# Single-residue edits to a minibinder against an acetyltransferase

The target was an acetyltransferase, a ribosomal protein N-acetylase.

Target sequence: MPADTPAITLERFREAHIDGVTALYNEPAVCRQVLQMPFQSAEVWRQRLLQNQGNERQLSLVALHQGVVIGSCSLEQYARVRRSHAGSIGMGVATAWQGKGIGSQLLAAVLEVADNWMNLQRVELSVYVDNQAAQALYRKFGFEEEGVMRAYAIRDGVLTDTLNMARLRLGRVGR

Starting minibinder, 68 residues: SFFDDFFKGRKGMSDEEIEKFLEDLEEMARGGMSKKLLKFAVRAHFFPLDLSDEEVDELAAALVREYQ

Computed backbone of the complex, before any changes:
Amino acid sequence: MPADTPAITLERFREAHIDGVTALYNEPAVCRQVLQMPFQSAEVWRQRLLQNQGNERQLSLVALHQGVVIGSCSLEQYARVRRSHAGSIGMGVATAWQGKGIGSQLLAAVLEVADNWMNLQRVELSVYVDNQAAQALYRKFGFEEEGVMRAYAIRDGVLTDTLNMARLRLGRVGR
Amino acid sequence: SFFDDFFKGRKGMSDEEIEKFLEDLEEMARGGMSKKLLKFAVRAHFFPLDLSDEEVDELAAALVREYQ
Repeated sequence: MPADTPAITLERFREAHIDGVTALYNEPAVCRQVLQMPFQSAEVWRQRLLQNQGNERQLSLVALHQGVVIGSCSLEQYARVRRSHAGSIGMGVATAWQGKGIGSQLLAAVLEVADNWMNLQRVELSVYVDNQAAQALYRKFGFEEEGVMRAYAIRDGVLTDTLNMARLRLGRVGR
Repeated sequence: SFFDDFFKGRKGMSDEEIEKFLEDLEEMARGGMSKKLLKFAVRAHFFPLDLSDEEVDELAAALVREYQ
């Protein structure tokens, strides 16, 4: 780990983290960069946790500093047989922790599972076009732009575009 | 004000950083976030100040009092 990054741990999202994840995604700067509604309740996050019990196609990790949730990253392998080589990622990092390597650590851990345990050949995501920091992070991990989704989401009363990106790991089978 | 006194003389963050992050917490409080949830946000925002449990509780309570 970089010498000036505070120590963090990564854990699978579980009941003890519900309040922390609720607070994370209610941070104004975080909420603006995702699709969560403002004012989301802890009960919504509890329901999501329960819905994913036993779902081996889904992974949610949290990053913790001294027990406090400071980031989250989820991965879902698609359920349709013809799409099961692919999955998608969503991520949020606490405002005060952005630019400190938290997103890199979360993404590295999630992609390890995607590559070596789910054997995904395509991982995709969307990111707001004005979120240059997140785009740079994804490019660092091999994600490439595939297109702009115009008027994809409303944010602060304004229709906003997102960029679709994908990371491909092809040709592994043909060794 | 309470906030001016609370943050006076603390090391680890600039006055600009403190003001910026306090504005975030203020917005969360105005949105009706509970004191319990605000404590998580306080810890995440102000980690360089190394606040004690009592200080975290005090700041979260003040946010509720002033903005709800």

All structures and binding outcomes described here were predicted by computation, not measured.

## 1. A to L at position 44

In the starting design, A44 on the binder's third helix made a backbone hydrogen bond to target W97. With leucine in its place, the variant ranked far lower and was set aside. No reliable bound arrangement emerged, so the contacts could not be compared. The larger side chain may have been hard to fit where the backbone approached the target so closely.

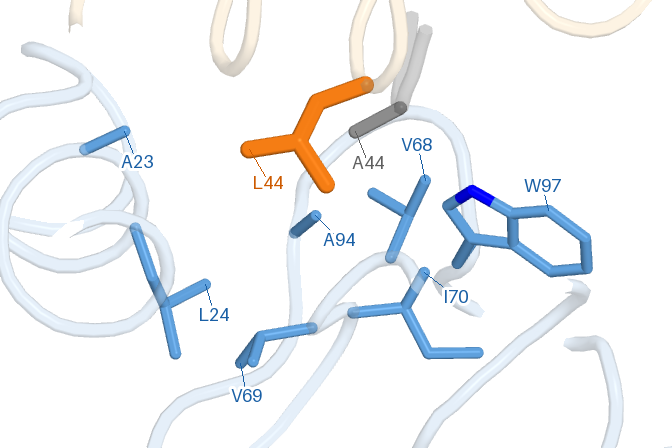
A to L at position 44, with the old side chain gray, the new one orange, and target residues including A23, L24 and W97 blue. Throughout, dashed lines are the polar contacts of just the one model drawn; the description keeps to bonds found in a majority of the models.

## 2. F to Q at position 40

Glutamine replaced binder F40, which lay on the third helix against target D19 and G20. The modelled interface improved, and this became the best design so far. Q40 kept the same partners, while binder K36 added close contact to its salt bridge with target D19. A polar amide probably suited the surroundings of a charged aspartate better than a hydrophobic ring did.

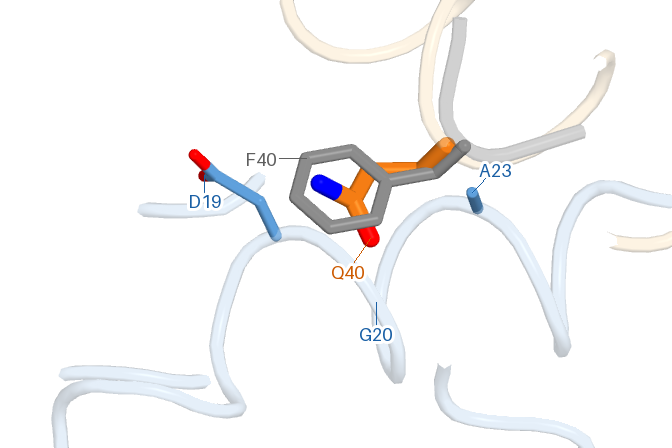
F to Q at position 40, beside target D19, G20 and A23.

## 3. M to H at position 28

Binder M28, on the second helix, rested against target A23, N26, E27 and P28. Changing it to histidine was strongly disfavored by the calculation, and methionine stayed. The variant could not be placed on the target with confidence. A plausible explanation was that a rigid, polar ring could not follow this surface as flexible, nonpolar methionine had.

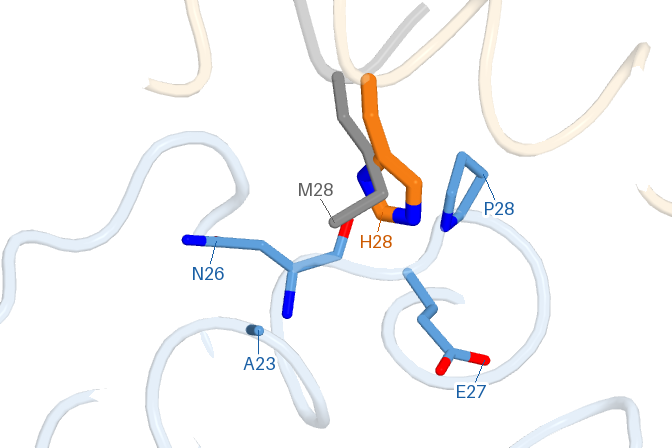
M to H at position 28, with target A23, N26, E27 and P28.

## 4. H to L at position 45

H45, on the binder's third helix, contacted target E27 and was changed to leucine. The variant scored below the best design so far and was dropped. L45 only grazed target E27, T95 and A96. Binder F21 gained contact with target T95, but binder M28 lost target A23. An aliphatic side chain seemed a poorer partner for the glutamate than a ring bearing polar atoms.

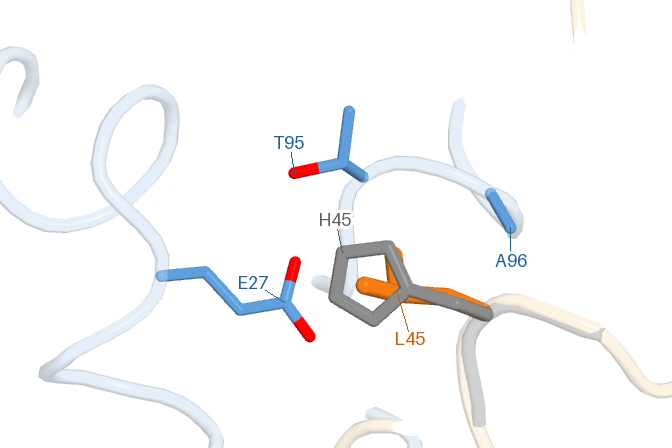
H to L at position 45, near target E27, T95 and A96.

## 5. F to Q at position 21

Binder F21, a second-helix residue lying against target A96, was exchanged for glutamine. By the model, this variant was much less likely to bind, so phenylalanine was retained. Q21 made only marginal contact with A96, and binder M28 again lost target A23. The ring had probably supplied a nonpolar cover for the alanine that an amide could not reproduce.

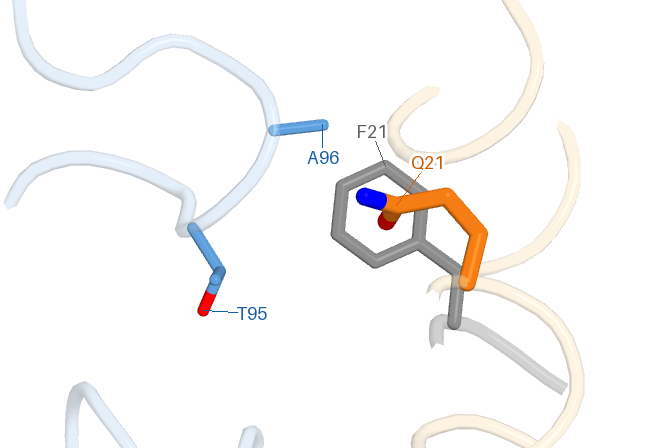
F to Q at position 21, with target T95 and A96.

## 6. L to I at position 37

Isoleucine was substituted for L37, which met target D19 and T22 from the binder's third helix. The variant ranked higher, and the edit was carried forward with Q40. I37 kept those contacts and also reached target A23, while M33 in the binder's loop gained target F39. Because the two side chains are hydrophobic isomers, the benefit probably came from shape, with branching nearer the backbone fitting the target helix better.

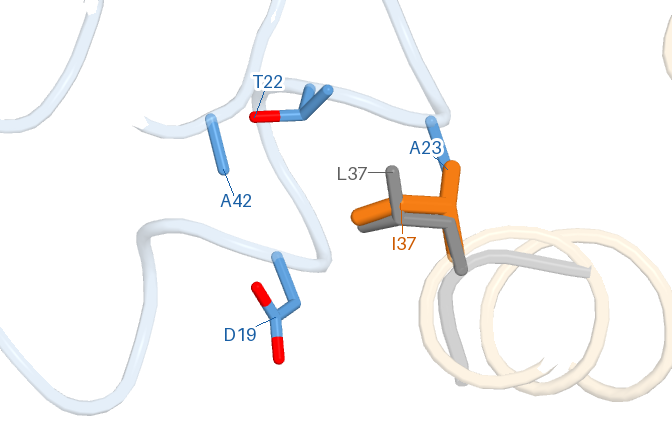
L to I at position 37, among target D19, T22, A23 and A42.

## 7. A to I at position 44

Binder A44, still joined to target W97 by a backbone hydrogen bond, was changed to isoleucine. The modelled interface deteriorated, and alanine was kept. The hydrogen bond survived, but binder M28 lost target E27 and P28, and binder F47 lost target K100. Binder D24 also came close to the like-charged target E27. These scattered changes suggested that the added bulk had shifted the binder on the target.

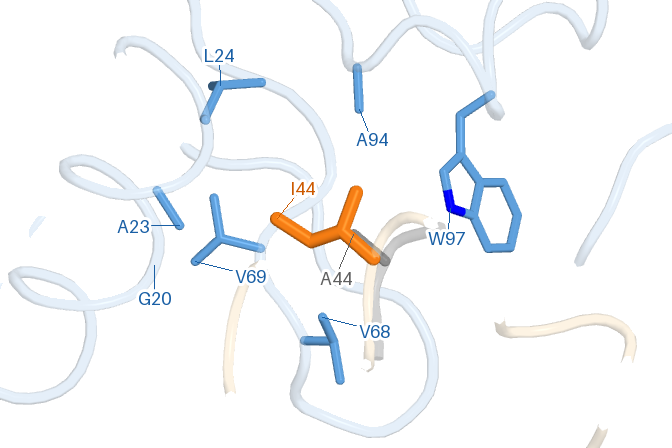
A to I at position 44, with target residues including A23, L24, V68 and W97.

## 8. H to Y at position 45

Tyrosine took the place of binder H45, which sat against target E27. The calculation favored this edit, and it joined I37 and Q40 in the best design so far. Y45 preserved the contact with E27 and extended to target T95. The longer aromatic side chain probably covered more of the surface while keeping a polar group compatible with these neighbors.

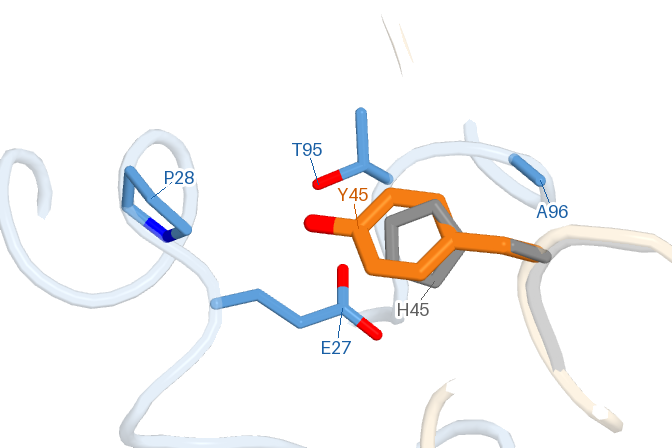
H to Y at position 45, alongside target E27, P28, T95 and A96.

## 9. Q to H at position 40

Binder Q40, in contact with target D19 and G20, was changed to histidine. The variant ranked about level with the best design so far, which kept glutamine. H40 touched the same residues, suggesting that the site accepted polar side chains of different shapes.

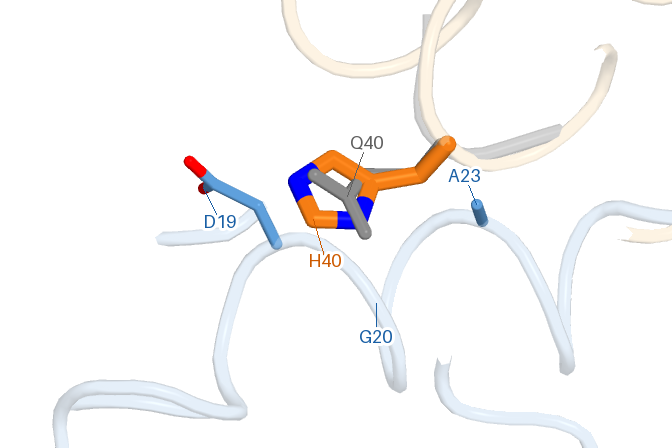
Q to H at position 40, near target D19, G20 and A23.

## 10. A to V at position 41

Valine replaced A41, which only brushed target A23 from the binder's third helix. This variant scored below the best design so far and was not retained. Binder V41 and Q40 both settled against target A23, but binder M28 lost its contact there. Binder E27 also parted from target P28, and binder Y45 from target T95. A closer local fit apparently came at the expense of the surrounding interface.

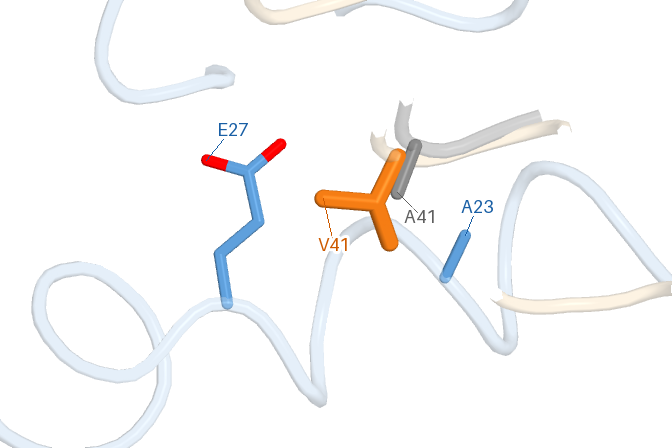
A to V at position 41, with target A23 and E27.

## 11. K to E at position 36

K36, on the binder's third helix, lay against target D19 and formed a salt bridge with it. Reversing its charge with glutamate left the ranking essentially unchanged, and lysine stayed. E36 had no salt bridge and scarcely reached D19, so the contacts did not explain the result. The bridge may have contributed little, as is common for ion pairs exposed to water.

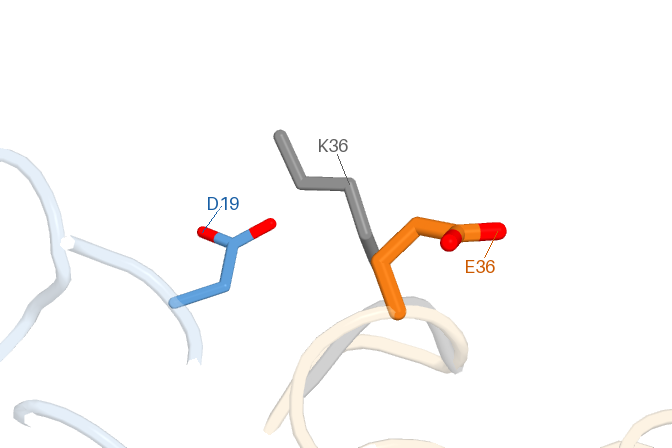
K to E at position 36, beside target D19.

## 12. F to E at position 21

Binder F21, still resting on target A96, was changed to glutamate. The variant ranked far lower and was discarded. E21 lacked the contact with A96, and both it and binder D24 lay near the negative charge of target E27. Binder Y45 also lost target T95. Charge repulsion probably compounded the removal of a nonpolar contact.

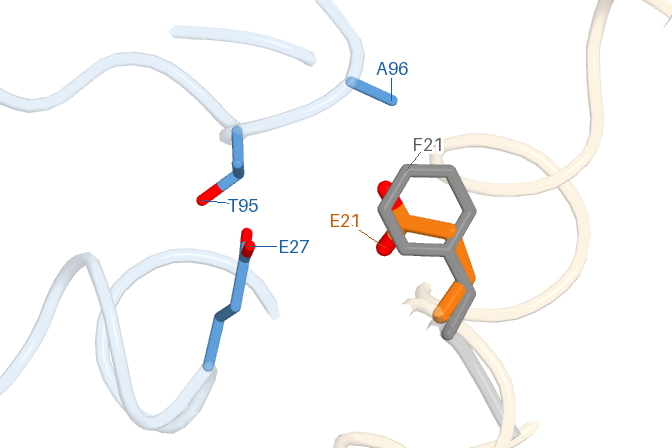
F to E at position 21, with target E27, T95 and A96.

## 13. A to Y at position 44

Tyrosine was introduced in place of binder A44, the backbone hydrogen-bond partner of target W97. The modelled interface deteriorated sharply, and the edit was dropped. Y44 kept that bond, contacted target L24, V68 and A94, and hydrogen-bonded to target E27 and the backbone of target A23. However, binder Y45 lost target T95, binder F47 lost target A96, and binder D24 approached the like-charged target E27. Making room for the ring seemingly cost more than its new interactions returned.

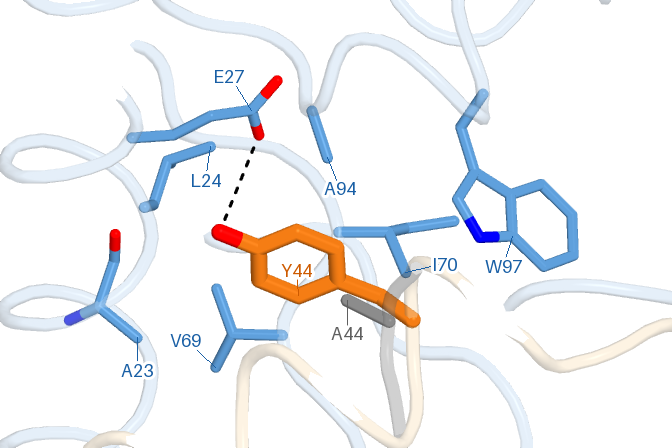
A to Y at position 44, among target residues including A23, L24, E27, A94 and W97.

## 14. A to F at position 44

Binder A44, with its backbone hydrogen bond to target W97, was next changed to phenylalanine. By the model, the variant was less likely to bind, and alanine remained. F44 retained the bond and met target A23, L24, E27 and A94. Again, binder D24 neared target E27 and binder Y45 lost target T95. Extra bulk probably disturbed the fit, although size alone did not explain why leucine and tyrosine fared worse than isoleucine and phenylalanine.

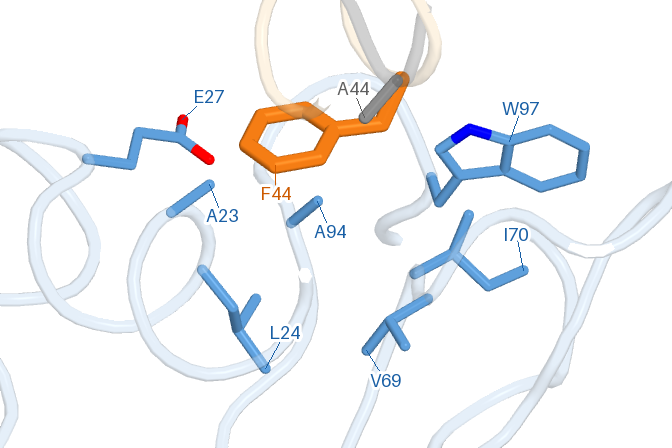
A to F at position 44, with target residues including A23, L24, E27, A94 and W97.

## 15. Q to E at position 40

Glutamate replaced binder Q40 where it met target D19 and G20. The variant scored about the same as the best design so far, and glutamine was kept. E40 held the same contacts with no evident penalty for its charge beside D19. Polarity appeared to matter more here than the particular functional group.

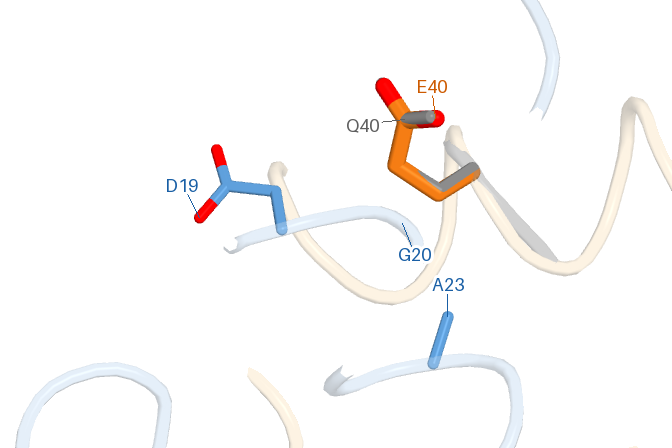
Q to E at position 40, alongside target D19, G20 and A23.

## The final design and what the predictions favored

Variant 8 was the best overall and ranked far above the starting design, with a confidently predicted interface. It combined L to I at position 37, F to Q at position 40 and H to Y at position 45.

Final sequence: SFFDDFFKGRKGMSDEEIEKFLEDLEEMARGGMSKKILKQAVRAYFFPLDLSDEEVDELAAALVREYQ

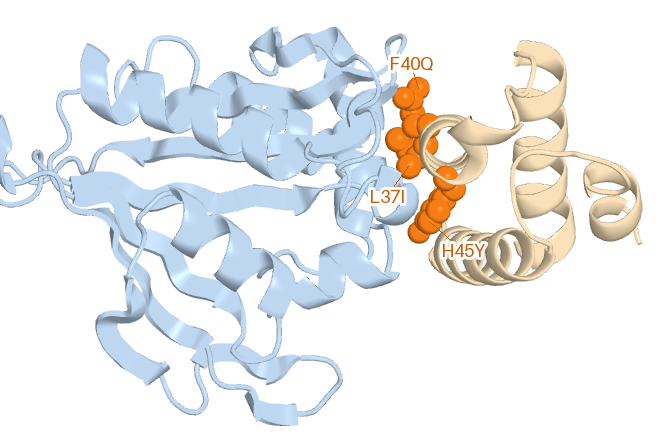
The final complex, with the target pale blue, the binder pale orange and the side chains that differ from the start as orange spheres.

The predictions favored nonpolar side chains at two positions on the binder's second helix: F21 against target A96, and M28 against target A23, N26 and P28. On the third helix, they favored β-branched I37 against target D19, T22 and A23, and the polar aromatic Y45 against target E27 and T95. Binder position 40, facing target D19 and G20, did about equally well with glutamine, histidine or glutamate, and position 36 tolerated either charge. Binder D24, E27, M33, R43 and F47 also touched the target, but their importance was not tested.

The calculation disfavored the polar replacements tried at binder positions 21 and 28, along with phenylalanine at 40 and leucine at 45. Acidic binder side chains near target E27 recurred in lower-ranked variants, although always alongside other changes. Alanine was preferred at binder positions 41 and 44, where every larger side chain tried lowered the predicted likelihood of binding, even when it added contacts of its own.